Target, a bacterial DUF5615 domain-containing protein: MSQIRLYLDEDIQKQALILALRNSGIDVLTTSEANRISYVDEEQLIWATEQGRVIYSFNRRDFSSLHSQFIAKNRNHAGIILAQQQRYSVGEQMRGILNLMAAKSAEEMINKLEYLGAYIRDK

Starting design, an 87-residue minibinder: QQDPESMSDEELIDQVFEVQEHLDDLIDDLDVSSSSLRRALRWARRVTRALEESDNEELRRLAEALAQREENAEVVLEDVIEEEENQ

Predicted structure:
Amino acid sequence: MSQIRLYLDEDIQKQALILALRNSGIDVLTTSEANRISYVDEEQLIWATEQGRVIYSFNRRDFSSLHSQFIAKNRNHAGIILAQQQRYSVGEQMRGILNLMAAKSAEEMINKLEYLGAYIRDK
Amino acid sequence: QQDPESMSDEELIDQVFEVQEHLDDLIDDLDVSSSSLRRALRWARRVTRALEESDNEELRRLAEALAQREENAEVVLEDVIEEEENQ
Repeated sequence: MSQIRLYLDEDIQKQALILALRNSGIDVLTTSEANRISYVDEEQLIWATEQGRVIYSFNRRDFSSLHSQFIAKNRNHAGIILAQQQRYSVGEQMRGILNLMAAKSAEEMINKLEYLGAYIRDK
Repeated sequence: QQDPESMSDEELIDQVFEVQEHLDDLIDDLDVSSSSLRRALRWARRVTRALEESDNEELRRLAEALAQREENAEVVLEDVIEEEENQ
């Protein structure tokens, strides 16, 4: 079983979060670093899956719709983590991500959609 | 409220997306009550059952997607119940 590796959507641009995740030993890649800012959300999900990376995004509506479409069409993806933009501090997002990664492996995230809020509220 | 088992495929597909959006909103609401979550989950499970019984493979796969949302909502419900008990 492998640790989750992250692919951060373009909307997740806060350098404090990126640095905190990396300082915790998490393998993080951003859409900017991958030079893929111009790609649409479906292409991002496909590419992240090819890289074995779970997408972390604030674009709840688009990625939850893509998740349902992939499942209905029997298409695999490497996993999706969603959060509402501006609802959580950097510290809260860090806590949620660490809790989620403690609960699930990369293999367990295949074809999964998770809400970060469920892992922030966990004690 | 129409029984999910009497809905057409098109009506059920519409219900999947409406239910998912509703559950997603409740999961993100820090002030959500356990009664609201229970009510939404009860409806979601009825829709999921109707999807599982469909002859249409796409609807049966949509049941899996909806079930994953239900699973997430159940985690939140457990936390909300505990918070209410500590008040």

The site combined a helical surface of the target, running from R60 to K73, with a strand bearing L113, E114 and Y115 and nearby loops carrying R87, Y88 and R121. The binder met it mainly through helices 1 and 3. All structures and effects described here came from computation, not experiment. Each variant was made from the best design so far, called the template, and compared with it.

## Variant 1: Q68R

With Q68R in the binder, predicted affinity fell. Q68, on helix 3, had hydrogen-bonded to target H67 and the backbone of N111 and L113, while resting against K112. The variant could not be placed reliably, but a longer, positively charged side chain may have fitted poorly beside that lysine. The starting design remained the template.

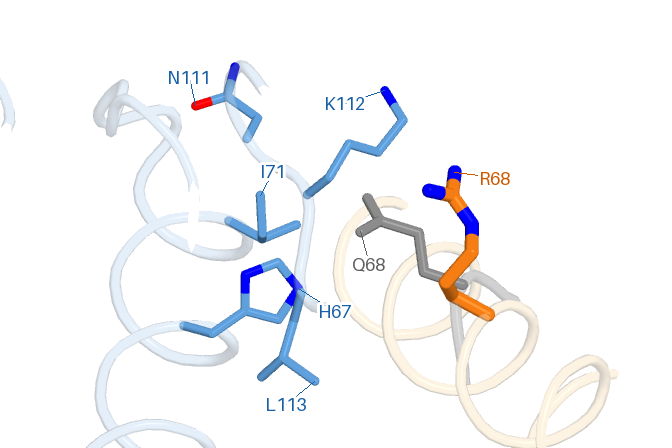
Q68R near target H67, N111, K112 and L113, with the old side chain in gray, the new one in orange and the target's residues in blue. Here and below, any dashes link polar atoms that lie close in one sampled model; the description keeps to bonds found in a majority of the models.

## Variant 2: F17A/D24T/R61M

The F17A/D24T/R61M variant was predicted to engage the target far less strongly than the template did. On helix 1, F17 had lain against target S68, and D24 had hydrogen-bonded to Y115. On helix 3, binder R61 had bonded to the backbone of target I71 and A72, which methionine's side chain cannot do. With three changes and no dependable model of the complex, the cause stayed unresolved.

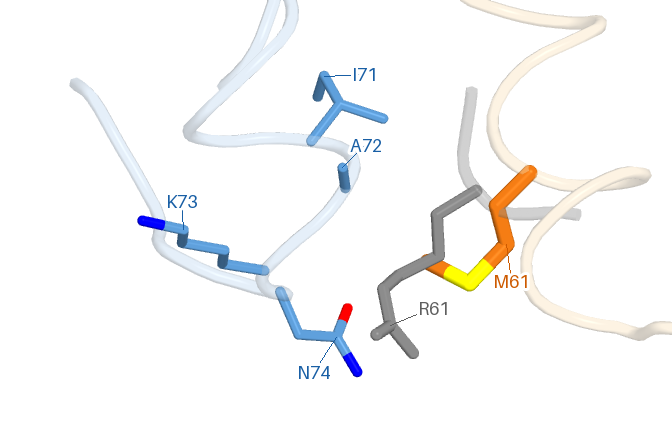
R61M beside target I71, A72, K73 and N74.

## Variant 3: E21M/R61Y/E82G

Set against the template, E21M/R61Y/E82G was found to be far inferior in predicted binding. It removed the charges behind salt bridges from binder E21 to target R61 and from binder E82 to target K123. It also replaced binder R61, as the previous variant had. That shared change hinted that the arginine mattered, but neither variant isolated it, and the binding geometry was again uncertain.

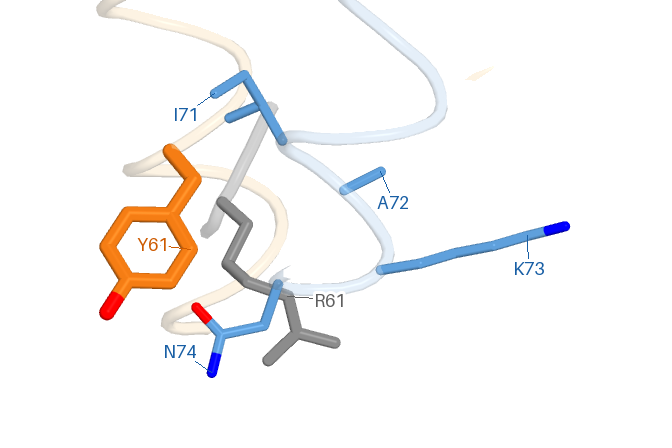
R61Y beside target I71, A72, K73 and N74.

## Variant 4: R69N

For the R69N variant, modelled binding deteriorated. Binder R69 had reached from helix 3 to the backbone of target S64 and leaned on L113. Asparagine can also donate hydrogen bonds but may have been too short to span the gap, although no trustworthy placement emerged to confirm this.

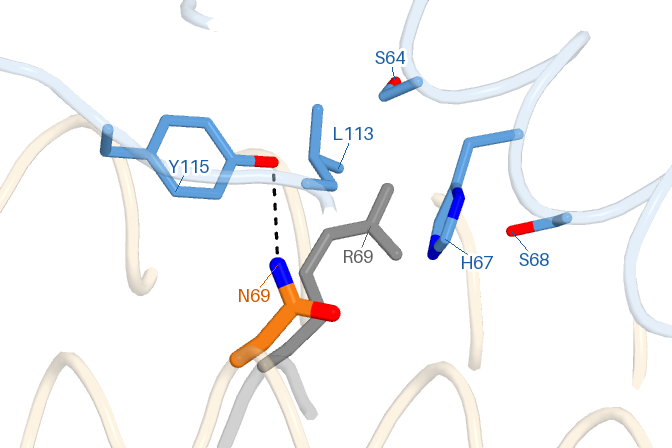
R69N with target S64, H67, S68, L113 and Y115.

## Variant 5: E21L

Judged against the template, the E21L variant's predicted hold on the target was far firmer. Binder E21 had formed a salt bridge with target R61, whereas leucine packed against that residue. Arginine offers a hydrocarbon stem as well as a charge, and covering it was plausibly worth more than an exposed ion pair.

Other contacts shifted too. Binder D28 exchanged its salt bridge with target R60 for hydrogen bonds to Q84, binder L30 met target G117, and binder R61 lost its bond to the I71 backbone. This variant became the template.

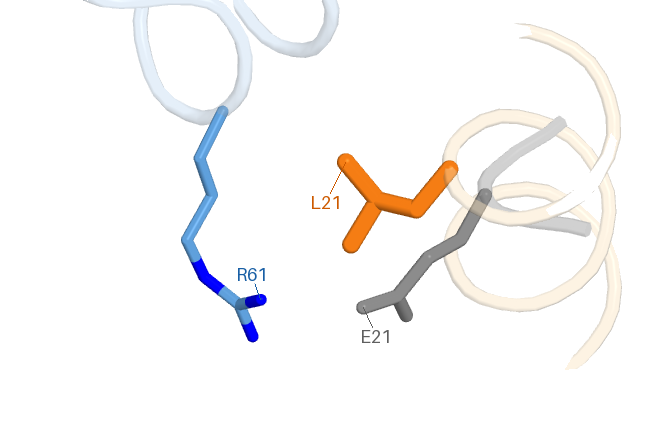
E21L next to target R61.

## Variant 6: L30P

On introduction of L30P, expected affinity decreased. L30, in the loop after helix 1, had nestled against target Y88, G117 and R121, while proline touched only R87. Losing the leucine's packing probably explained the decline, though proline might also have constrained the loop. The leucine stayed.

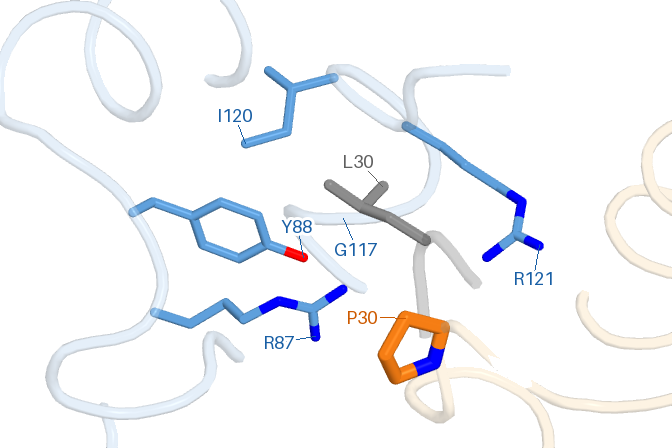
L30P among target R87, Y88, G117, I120 and R121.

## Variant 7: D25T/L30I/R69Q

When the binder carried D25T/L30I/R69Q, its predicted affinity fell sharply. Binder D25 had paired with target R60, L30 had provided the loop packing just described, and R69 had hydrogen-bonded to target S64 and S68. Threonine removed a charge, isoleucine moved a branch closer to the backbone, and glutamine shortened a donor. No reliable complex was obtained, and the three effects could not be separated.

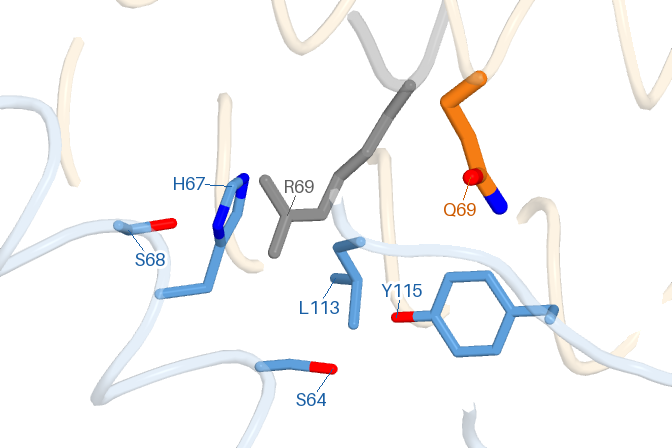
R69Q with target S64, H67, S68, L113 and Y115.

## Variant 8: N72H

The N72H variant was predicted to engage the target more strongly than the template did. At this helix 3 position, both residues hydrogen-bonded to the backbone of target L113 and lay against Y115. The imidazole ring may have offered the tyrosine a broader surface while preserving the polar bond. Elsewhere, binder D31 gained a salt bridge with target R87, and D28 lost a hydrogen bond to Q84. N72H joined E21L in the template.

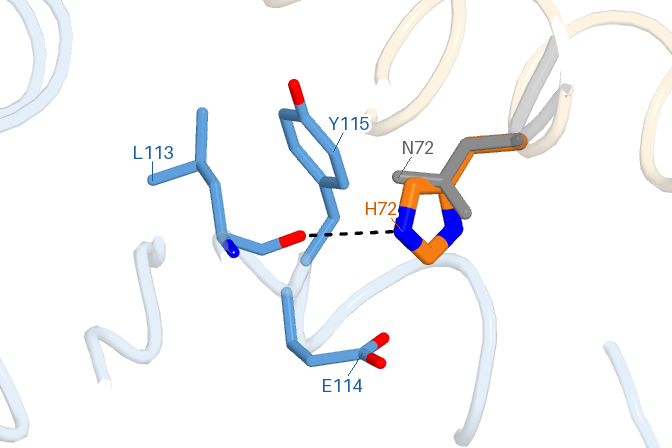
N72H alongside target L113, E114 and Y115.

## Variant 9: F17K

Compared with the template, F17K proved far inferior in computed binding. The binder's phenylalanine had covered target S65 and S68, but lysine found no lasting partner. Backbone hydrogen bonds from binder D28 and D29 to target Q84, Y88 and R121 also vanished. Replacing a nonpolar surface with a positive charge near the target's arginines may have unsettled helix 1 along its length.

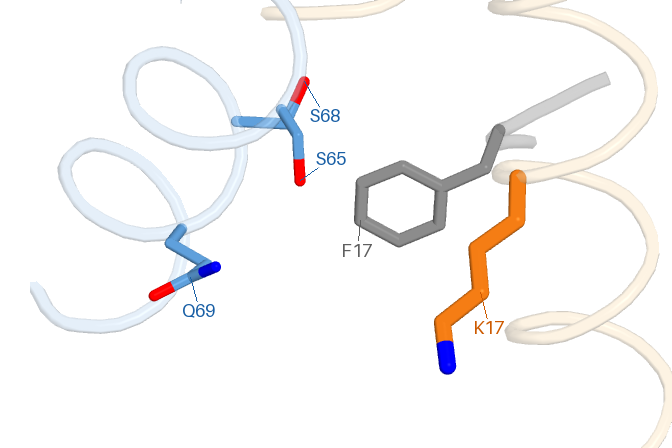
F17K near target S65, S68 and Q69.

## Variant 10: Q68H

For the Q68H variant, predicted binding persisted essentially unchanged. Histidine kept the glutamine's hydrogen bond to the target L113 backbone and its contact with K112, lost the bond to N111, and added packing on L113. The position thus seemed to accept a largely neutral, medium-sized polar residue more readily than arginine. The template retained Q68.

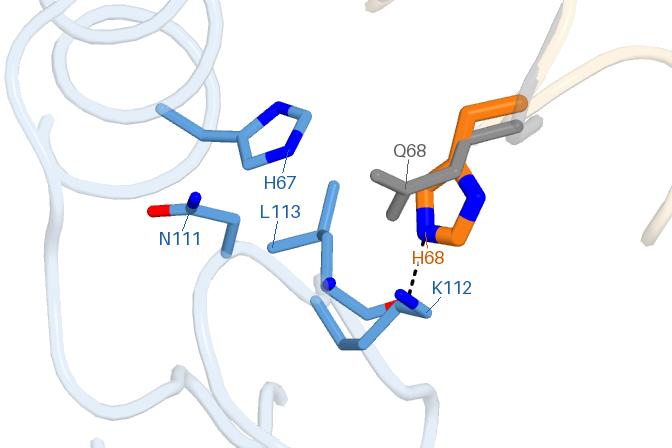
Q68H near target H67, N111, K112 and L113.

## Variant 11: L30P/Q68H/D79P

Relative to the template, the modelled hold of L30P/Q68H/D79P was far looser. P30 touched target R87 in place of Y88 and R121, H68 kept only the bond to the L113 backbone, and P79 gave up a marginal contact with R121. Salt bridges from binder D31 to target R87 and from E83 to R121 disappeared. Since Q68H alone had been neutral, suspicion fell on the prolines, particularly P79, which could have distorted helix 3.

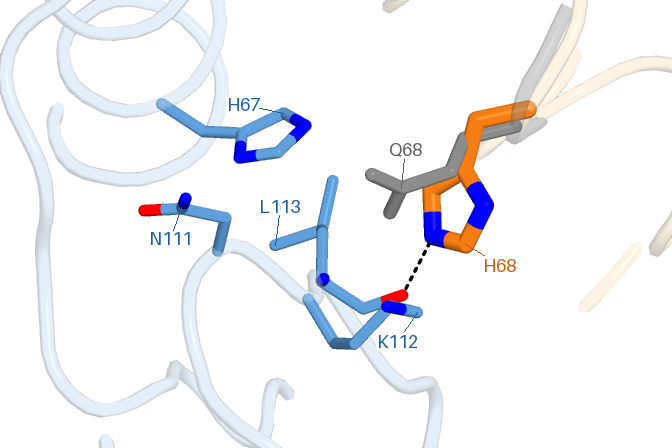
Q68H, one of this variant's three mutations, near target H67, N111, K112 and L113.

## Variant 12: F17L/A65V/V75M

With F17L/A65V/V75M, expected affinity increased. L17 packed against target R61 instead of S65 and S68. V65, on helix 3, kept alanine's contact with target I71 and met H67 in place of S68. M75 only grazed target A118, where valine had made no consistent contact.

Along helix 1, E18 gained a salt bridge with target R61, D24 gained one with R60, and L21 extended its packing to R60, while Q20 and D24 lost hydrogen bonds. A closer nonpolar fit and better charge pairing may both have helped, but no single mutation could be credited. All three entered the template.

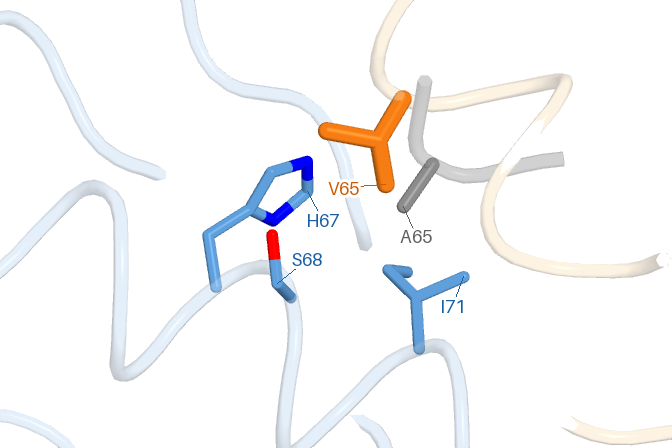
A65V against target H67, S68 and I71.

## Variant 13: D28Y/D29I/V76I

Once the binder carried D28Y/D29I/V76I, its predicted affinity dropped steeply. D28, at the end of helix 1, had hydrogen-bonded to target Y88 and Y115. Tyrosine packed on Y115 and G117 but made neither bond, and binder I27 lost its own contact with those two residues. I29 and I76 met target R121 much as their predecessors had. The contacts therefore pointed to the bulky Y28, though it was never tested alone.

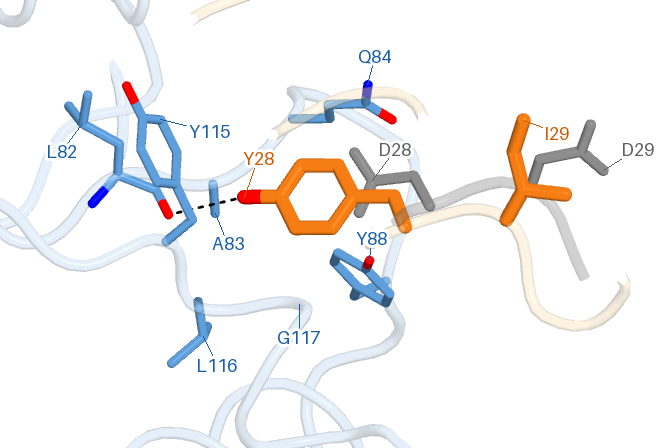
D28Y and D29I near target Q84, Y88, Y115 and G117.

## Variant 14: E18K/L21M/H72Q

The E18K/L21M/H72Q variant was predicted to engage the target about as strongly as the template did. K18 lost the salt bridge to target R61, and M21 packed on R60 alone. Q72 kept the hydrogen bond to target E114 and traded histidine's packing on Y115 and A118 for bonds to the L113 and Y115 backbone. Binder D24 and R69 lost their links to R60 and S64, respectively. Gains and losses may have cancelled, and the template was kept.

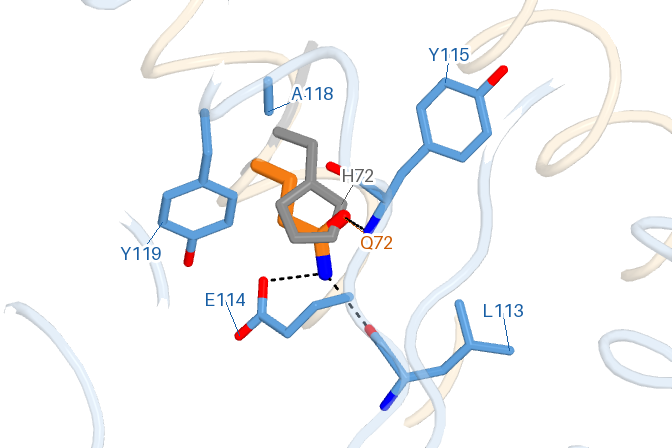
H72Q alongside target L113, E114, Y115, A118 and Y119.

## Variant 15: D24G

Set against the template, D24G was found to be inferior in predicted binding. Binder D24 had formed a salt bridge with target R60 while lying against Y115, whereas glycine offered only a backbone hydrogen bond to R60. Binder I27 also lost contact with Y115, and L17 slid from target R61 to S65. The missing side chain and glycine's weak helix propensity could both have contributed.

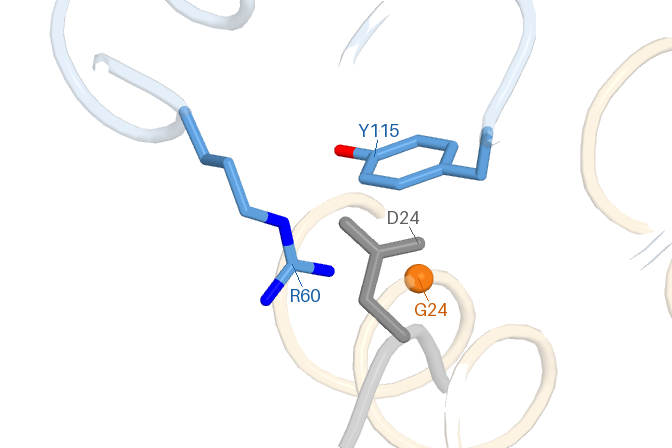
D24G with target R60 and Y115.

## Variant 16: E58D

For the E58D variant, modelled binding remained about the same. Despite being a methylene shorter, aspartate preserved this helix 3 position's salt bridge with target K73 and its packing on A72 and K73. The flexible lysine could presumably reach either acid. Binder R61 lost its bond to the target I71 backbone at no evident cost. E58 was retained.

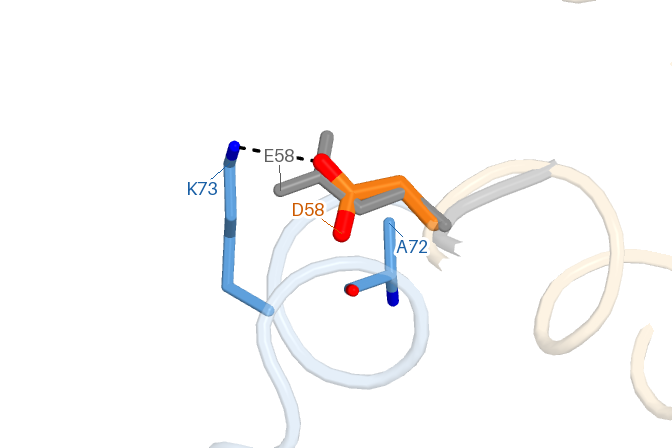
E58D beside target A72 and K73.

## Variant 17: L30P

Judged against the current template, the L30P variant's predicted hold was neither firmer nor looser. Binder L30 now only brushed target R87 and R121, and proline brushed R87. The same mutation had been unfavorable when leucine packed against Y88, G117 and R121, so its cost apparently depended on how much contact there was to lose. The template was unchanged.

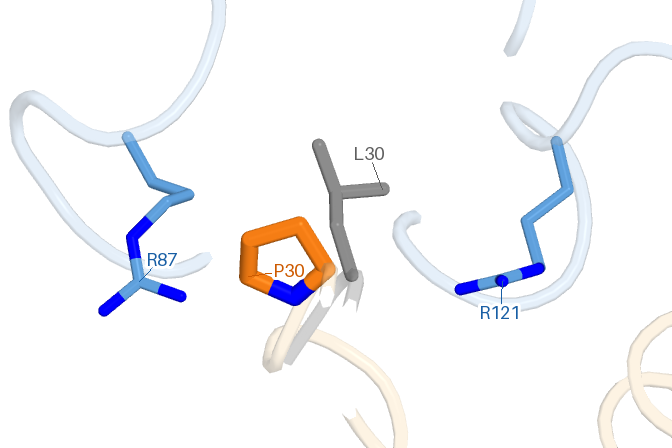
L30P near target R87 and R121.

The best design overall was variant 12, which differed from the start by F17L/E21L/A65V/N72H/V75M. Its interface was modelled with confidence, and it was predicted to bind far better than the starting design.

Final sequence: QQDPESMSDEELIDQVLEVQLHLDDLIDDLDVSSSSLRRALRWARRVTRALEESDNEELRRLAEVLAQREEHAEMVLEDVIEEEENQ

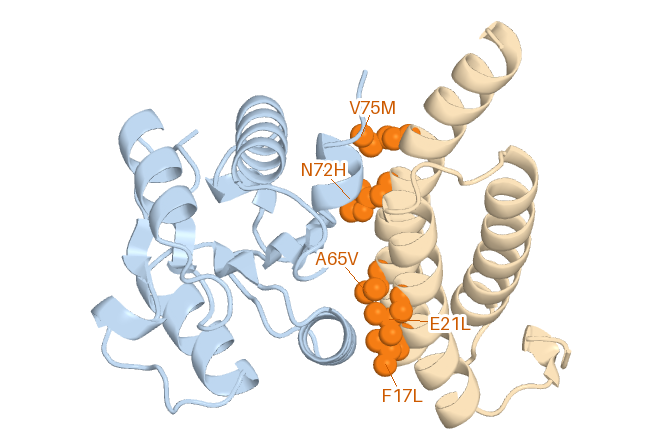
The whole final complex, with the target in pale blue, the binder in pale orange and the side chains that differ from the start as orange spheres.

On helix 1, the predictions favored nonpolar residues at binder positions 17 and 21, lying against target R60 and R61, with E21L the clearest single gain. Acids at 24 and 25 paired with R60, while I27 and a compact hydrogen-bond acceptor at 28 fitted beside Y115. The salt bridge from position 18 appeared more dispensable.

On helix 3, they favored histidine over asparagine at 72, against the target's L113 to Y115 strand, and a long donor at 69 reaching S64. Binder R61, L62 and V65 covered the target surface around I71 and A72, although their individual worth was not established. Either acid served at 58 opposite K73, and glutamine or histidine at 68.

The predictions argued against lysine at 17, glycine at 24, arginine at 68 and asparagine at 69, and against proline at 30 when that loop was packed on the target. Less certainly, since these changes came only in combination, they disfavored replacing binder R61, placing a bulky ring at 28 or putting proline within helix 3.